# Nanobody design against a BrnT family toxin

An isoleucine on a β-strand marks this site, offering a binder both a nonpolar side chain to cover and a backbone to pair with. It belongs to the target, a bacterial BrnT family toxin. All structures and binding effects here are computed, and none comes from an experiment.

Target sequence: MKIECNPAKDKINQKKHGISLAAAAGMDWSRATIIQDERYDYGEDRYWVVDYIDNGKRLYILACTMQGQIIRAISLRKANKREVKRYGKQD

Starting nanobody (VHH, 125 residues): QVQLVESGGGSVQAGGSLRLSCAASGSLSSSYSVGWFRQAPGKEREGVAALLIRSGFTYYADSVKGRFTVSLDNAKNTVYLQMNSLKPEDTALYYCAAQDLNKFQFGDPDDYDYWGQGTQVTVSA

Co-folded model of the target and the binder:
Amino acid sequence: MKIECNPAKDKINQKKHGISLAAAAGMDWSRATIIQDERYDYGEDRYWVVDYIDNGKRLYILACTMQGQIIRAISLRKANKREVKRYGKQD
Amino acid sequence: QVQLVESGGGSVQAGGSLRLSCAASGSLSSSYSVGWFRQAPGKEREGVAALLIRSGFTYYADSVKGRFTVSLDNAKNTVYLQMNSLKPEDTALYYCAAQDLNKFQFGDPDDYDYWGQGTQVTVSA
């Protein structure tokens, strides 16, 4: 499994959200919640991946595509309070 | 709506290979994910690998990365688990499972609604 990102999108994400798209590599894919985004016809399959990063306490939302063994990161941001309540740890 | 039957289990020596099959009756629509799970004696069922049919994306647990490969043969409506470089700790009852949820965790058996009966894999030292 490999995280790929567009460098231009990574710069935008860092400016807008204060975090690099590369940080998504710190998610634990065994426990991450996968949500298929079917709200629009994007011309590709899009997903939200919800998890903590590097055993931290802050929940993040990754928007990405998933193909083969490649995850292409689109955006990465902190979860808001509503998202933390809905998707926080399941125990 | 989907019935799953595993086959291909057996006994091998460490370092050996086996290929498990998960034959599906009925149509596996693009909305389905197929997961492989295993349960060793005295342990809980754990996720091993999964395939998102729509995208071809594959997930592997850390314990099997680089050794196991999931694939799909659409013509036979069958998902395979190729297991290479087998170790004694891979000994378990192996299950295939399917789900069509739009929200899930790859390794959570509670997210899968359709299950096969299991096929035994035994790896001797």

Numbering runs sequentially along each chain, without an antibody scheme. Target residues are labelled as such, and all others are the binder's. In the starting model, CDR3 lies along the strand holding target Ile34, while CDR2 sits against the region around target Gly68. Each candidate is made from the baseline, the best design so far, and compared with it.

## CDR3 and its neighbouring loops

The first candidate is S33A+R54K+N102R+F106L. Ser33 in CDR1 has no steady partner, Arg54 in CDR2 forms a salt bridge with target Asp45, and in CDR3 Asn102 pairs backbones with target Gln36 while Phe106 rests on target Ile34. Predicted binding is far weaker. The model finds no reliable placement for the nanobody, so contacts cannot show which substitution is responsible.

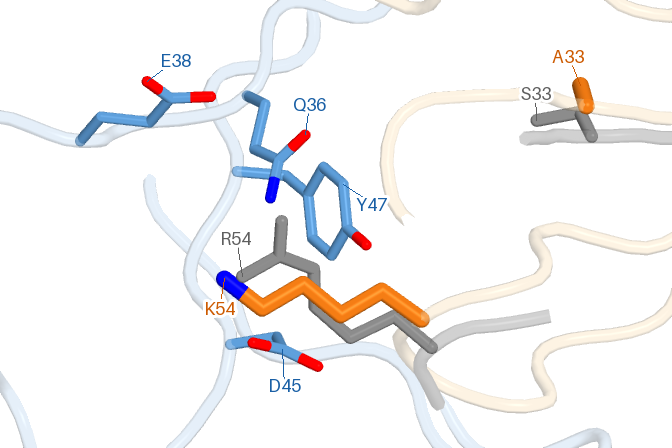
R54K and S33A near target Gln36, Glu38, Asp45 and Tyr47, with old side chains gray, new ones orange and target residues blue. These views use one predicted model apiece and draw its polar contacts as dashes; the text counts only contacts that most of the models share.

F106L alone exchanges the ring lying on target Ile34 for a branched aliphatic group. It is predicted to weaken binding. Leu106 still reaches that isoleucine, and contacts appear elsewhere, including a hydrogen bond from Gln105 to target Thr33. These changes do not explain the loss, though a broad ring may cover the nonpolar surface better.

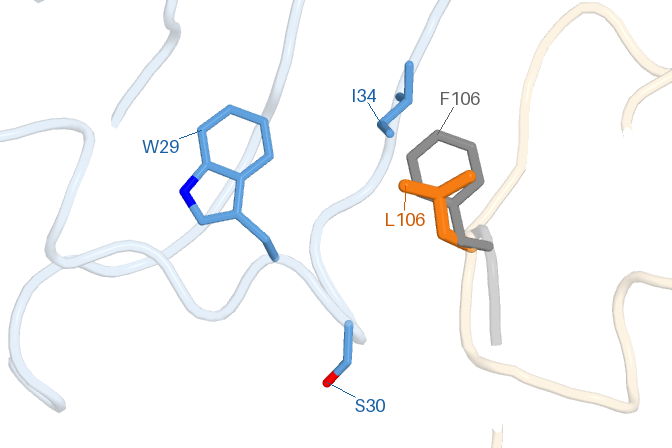
F106L beside target Trp29, Ser30 and Ile34.

F104I alters the other phenylalanine on target Ile34, which engages it through both side chain and backbone. The result is a large predicted loss. Ile104 keeps the backbone hydrogen bond but not the packing, while Lys103 leaves target Tyr87 and Gln105 trades its bond to target Arg31 for one to target Thr33. The ring probably helps seat this whole stretch of CDR3.

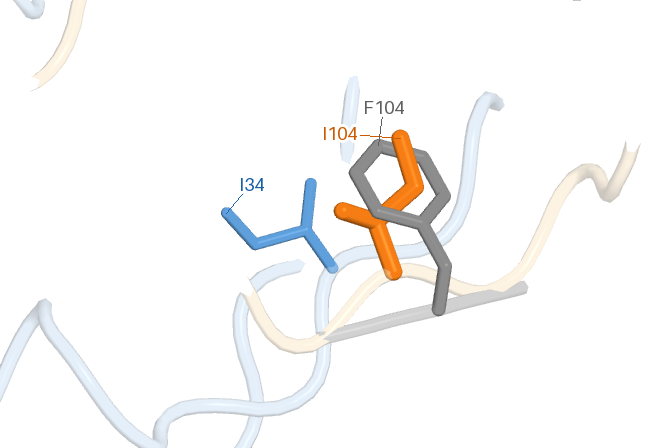
F104I next to target Ile34.

S55N+F57V+K103L+F104L spans both loops. Ser55 hydrogen-bonds to the backbone of target Met66, and Phe57 nestles among target Met1, Met66, Gln67, Gln69 and Ile71. Lys103 lies across target Thr33, Ile35 and Tyr87, with Phe104 on target Ile34. This candidate is far inferior by the score and has no dependable bound arrangement. Removing both rings may cost too much packing, but their effects are not separated from the others.

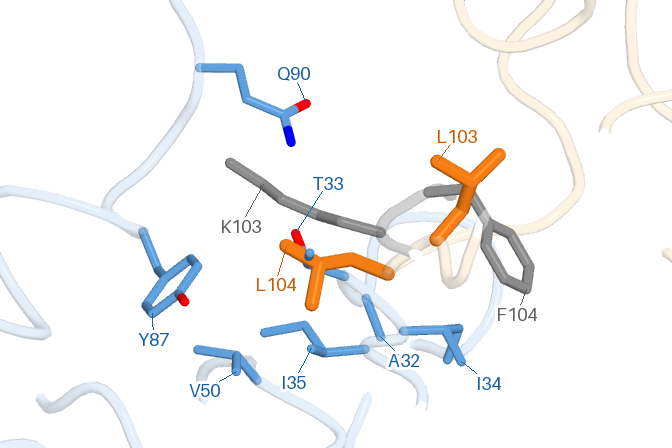
F104L and K103L, laid onto the earlier design's pose, near target Thr33, Ile34, Ile35 and Tyr87.

Q105D replaces a glutamine that leans on target Arg31 and hydrogen-bonds to its backbone. The substitution is predicted to diminish binding sharply, leaving the complex uncertain. A nearby arginine does not guarantee a place for an acid: aspartate may be too short to lie along it, and a carboxylate may sit poorly near backbone carbonyls.

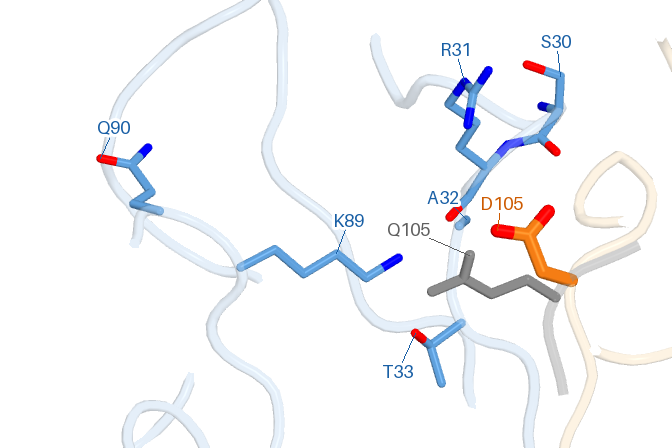
Q105D among target Ser30, Arg31, Ala32 and Thr33.

N102K+K103I changes the asparagine paired with the backbone of target Gln36 and the lysine spanning target Thr33, Ile35 and Tyr87. Predicted binding is stronger, and this candidate replaces the starting design as the baseline. Lys102 retains the backbone pairing and adds a salt bridge to target Glu38, Ile103 rests against target Ile35, and Gly56 gains a backbone bond to target Gly68. The new charge pair is a plausible contributor, although neither substitution is tested alone.

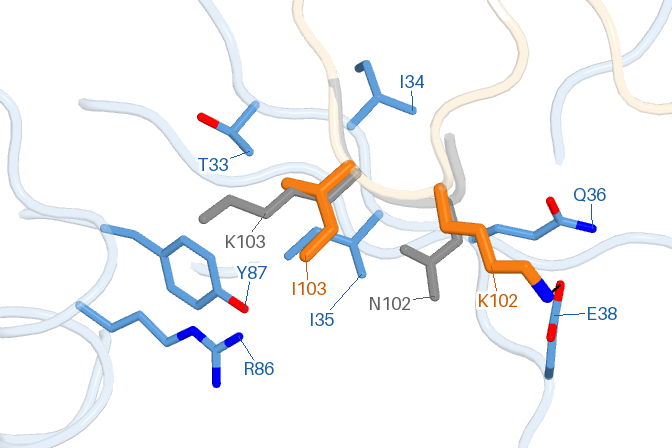
N102K and K103I with target Thr33, Ile35, Gln36, Glu38 and Tyr87.

## CDR2 around target Asp45, Tyr47 and Gly68

G56Y+F57L+Q105E+G107M gives side chains to Gly56, which bonds to the backbone of target Gly68, and Gly107, which grazes target Ser30. It also changes Phe57, among target Met1, Met66, Gln67 and Ile71, and Gln105, on target Arg31. Predicted binding is much weaker, with no trustworthy docking. Added bulk, the missing ring or another acid at 105 could each contribute.

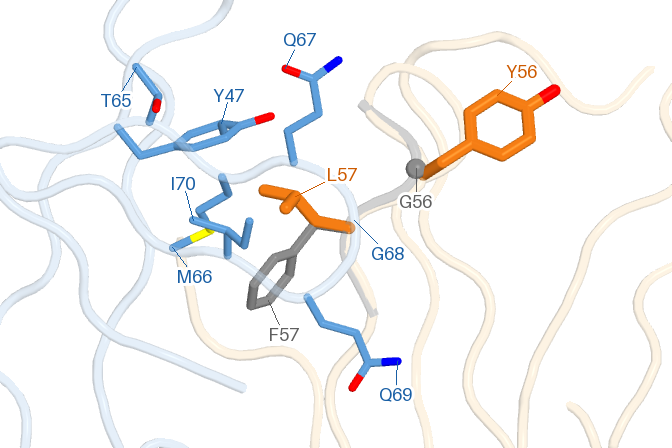
F57L and G56Y, laid onto the earlier design's pose, near target Tyr47, Met66, Gln67, Gly68 and Gln69.

L52F puts an aromatic ring in place of the leucine touching target Tyr47. It is inferior by the score. Phe52 still meets the tyrosine, but Ser55 shifts its hydrogen bonding from target Met66 to target Gly68, and Phe57 loses touch with target Gln67. The larger side chain seems to nudge the rest of CDR2 out of position.

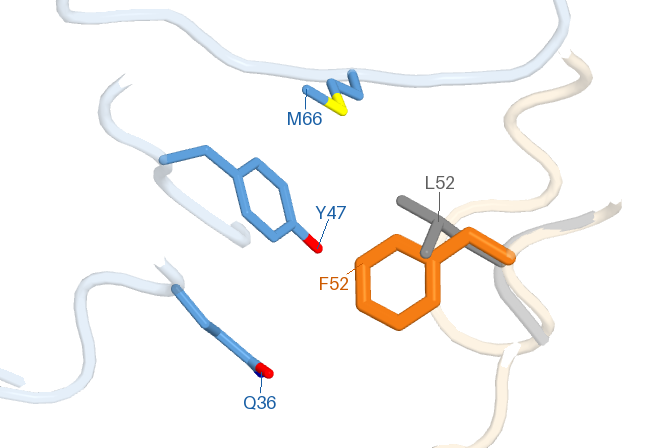
L52F with target Gln36, Tyr47 and Met66.

L52K+S55Y+Y59F+F106L involves Leu52 on target Tyr47, Ser55 at the backbone of target Met66, Tyr59 on target Trp29 and Ser30, and Phe106 on target Ile34. Together they are predicted to weaken binding greatly. Lys52 gives up the tyrosine for a hydrogen bond to target Gln36, and Tyr55 meets target Asp45 and pairs backbones with target Gly68. Phe59 and Leu106 keep the old partners, but Phe57 loses target Met1. Reduced nonpolar packing may outweigh the polar gains, and F106L was already unfavorable alone.

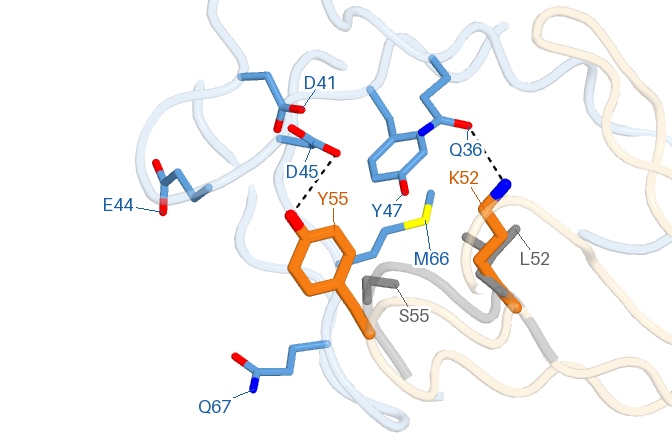
S55Y and L52K near target Gln36, Asp45, Tyr47 and Met66.

R54K swaps one positive side chain for another where Arg54 lies against target Asp45. Predicted binding is essentially unchanged, so the baseline keeps arginine. Lys54 holds the contact and forms a salt bridge with the aspartate, suggesting that either long, basic residue serves here.

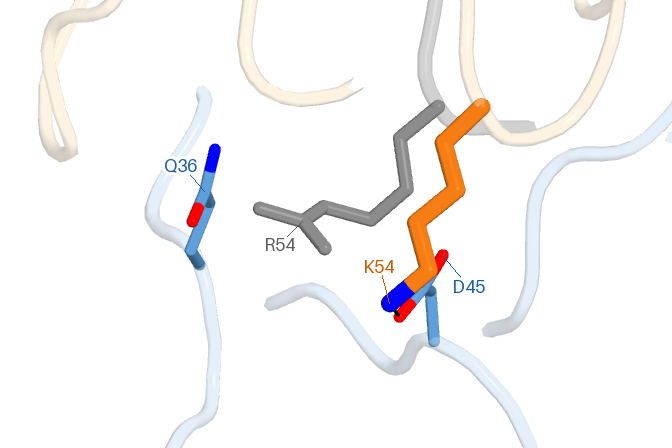
R54K beside target Gln36 and Asp45.

## The methionine patch and the target strand

F57M+T58Q+Y59M+K102Y changes Phe57 in the patch around target Met1 and Met66, Thr58 bonded to target Gly68, Tyr59 on target Trp29 and Ser30, and Lys102 at target Gln36 and Glu38. A large predicted loss follows, and the model cannot settle on a complex. Losing the CDR2 rings together with the charge at 102 probably removes support from both loops.

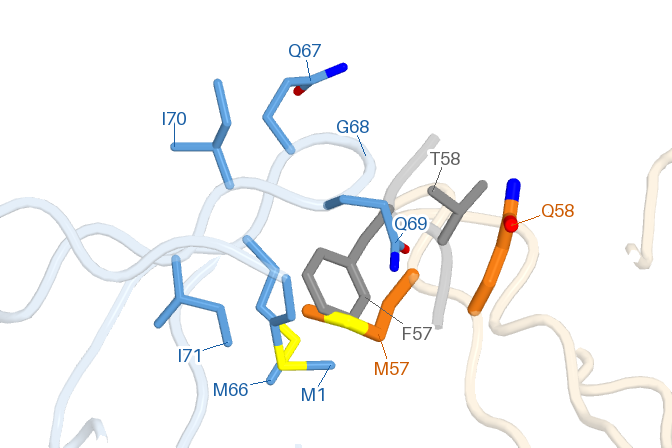
F57M and T58Q with target Met1, Met66, Gly68 and Ile71.

In F57Y+Y59S+F104H+G107S, the original residues are Phe57 in the methionine patch, Tyr59 on target Trp29 and Ser30, Phe104 on target Ile34, and Gly107 just brushing target Ser30. The candidate is far inferior by the score, with no clear binding geometry. Every substitution adds polarity or removes a ring, which may suit the nonpolar surfaces poorly.

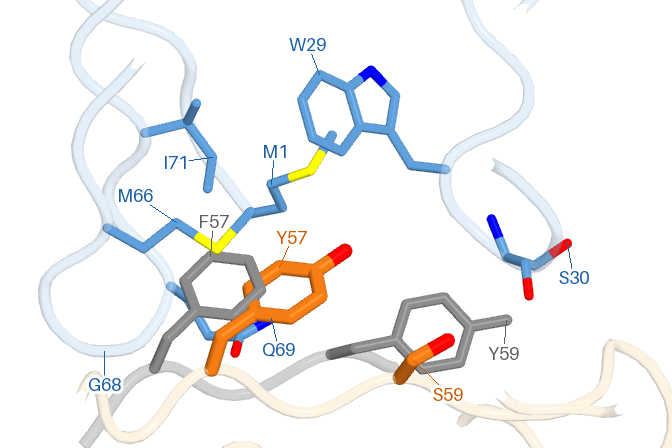
F57Y and Y59S near target Met1, Trp29, Ser30, Met66 and Ile71.

L52I+F57Y+K102L+F104W reshapes the side chains on target Tyr47, the methionine patch and target Ile34, and replaces the lysine bridging to target Glu38. It is predicted to diminish binding severely. No credible interface remains to inspect, but crowding by the larger aromatics and loss of the salt bridge are both possible causes.

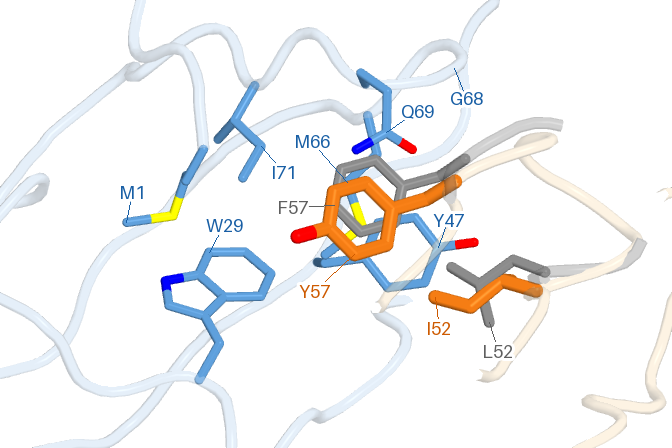
F57Y and L52I with target Met1, Tyr47, Met66 and Ile71.

## Around target Tyr47, Arg86 and Ser30

S55E+G56P+I103E+Q105R alters Ser55 and Gly56, bonded to the backbones of target Met66 and Gly68 respectively, along with Ile103 on target Ile35 and Gln105 on target Arg31. The combination is predicted to boost binding and becomes the baseline.

Glu55 lies against target Asp45, Tyr47 and Met66, hydrogen-bonding to the tyrosine and, through its own backbone, to target Gln67. Pro56 preserves the backbone bond and may stiffen the turn, while Phe57 extends onto target Gly68 and Gln69. Glu103 covers target Thr33 and Ile35 and forms a salt bridge with target Arg86, and Arg105 stays on target Arg31. The added interactions apparently outweigh the like charges of Glu55 and target Asp45, though no single substitution can take the credit.

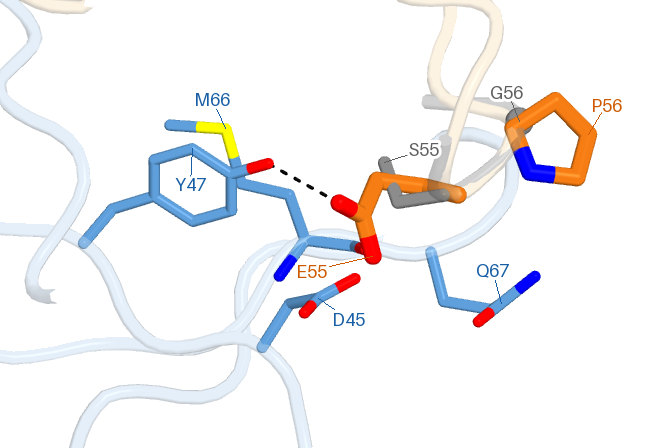
S55E and G56P beside target Asp45, Tyr47, Met66 and Gln67.

L52F returns on this baseline, where Leu52 still touches target Tyr47. Predicted binding is weaker, and leucine stays. Phe52 keeps the contact, but Glu55 no longer rests against target Asp45. As before, the ring finds no new partner and appears to disturb a neighbour.

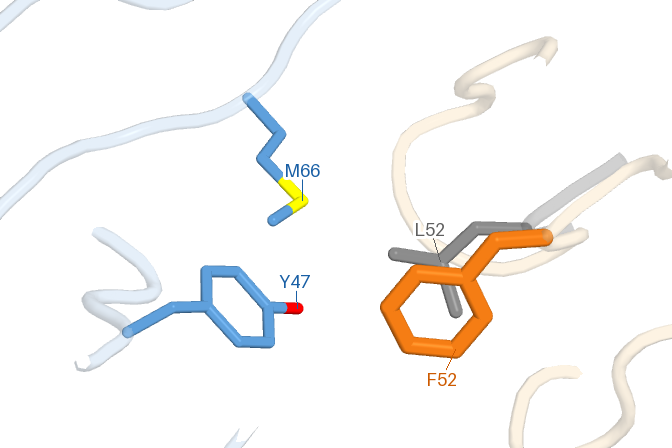
L52F next to target Tyr47 and Met66.

G107L adds a side chain to a CDR3 glycine that now pairs backbones with target Ser30. It is predicted to strengthen binding and is carried forward. Leu107 loses that bond and only skims the serine. However, Tyr59 now reaches target Met1 and hydrogen-bonds to the backbone of target Ser30, while Phe106 gains target Met66. The benefit is probably indirect, arising from how the nearby rings settle.

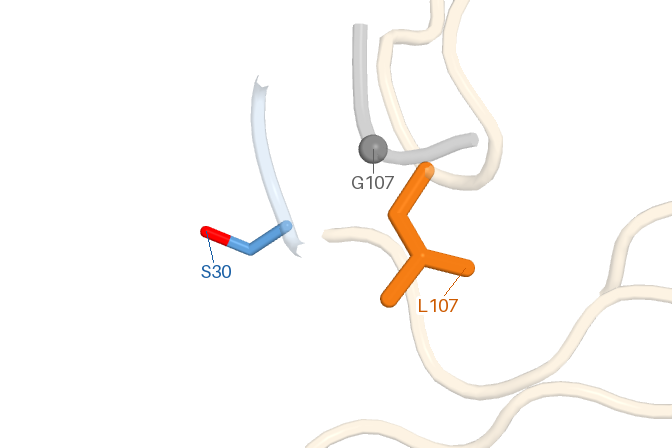
G107L beside target Ser30.

## The whole interface

The best design overall carries S55E+G56P+N102K+K103E+Q105R+G107L relative to the start. Its predicted binding is far stronger, and its interface is modelled with confidence.

Final sequence: QVQLVESGGGSVQAGGSLRLSCAASGSLSSSYSVGWFRQAPGKEREGVAALLIREPFTYYADSVKGRFTVSLDNAKNTVYLQMNSLKPEDTALYYCAAQDLKEFRFLDPDDYDYWGQGTQVTVSA

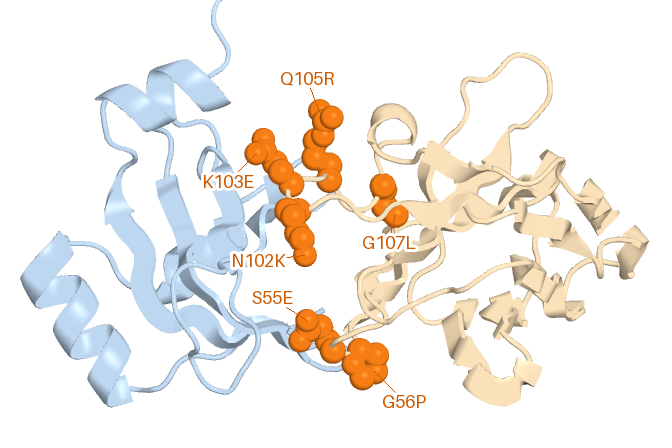
The whole final complex, with the target pale blue, the binder pale orange and side chains that differ from the start as orange spheres.

## What this target wants from a binder

The predictions favor backbone pairing supported by aromatic packing. Binder positions 102 and 104 pair with target Gln36 and Ile34, and positions 56 and 58 with target Gly68. Phe104 and Phe106 cover target Ile34, and each outperforms the aliphatic replacement tested alone. Phe57 in the methionine patch and Tyr59 on target Trp29 also appear worth keeping, although they are changed only in combinations. Against target Tyr47, leucine is preferred at 52.

Around this core, the predictions favor arginine or lysine at 54 for target Asp45, and leucine over glycine at 107. With support only from grouped substitutions, they also favor lysine at 102 for target Glu38, glutamate at 103 for target Arg86, glutamate at 55 for target Tyr47, proline at 56 and arginine at 105.

The choices to avoid, by the same predictions, are phenylalanine at 52, isoleucine at 104, aspartate at 105, leucine at 106, and replacing several interface aromatics at once.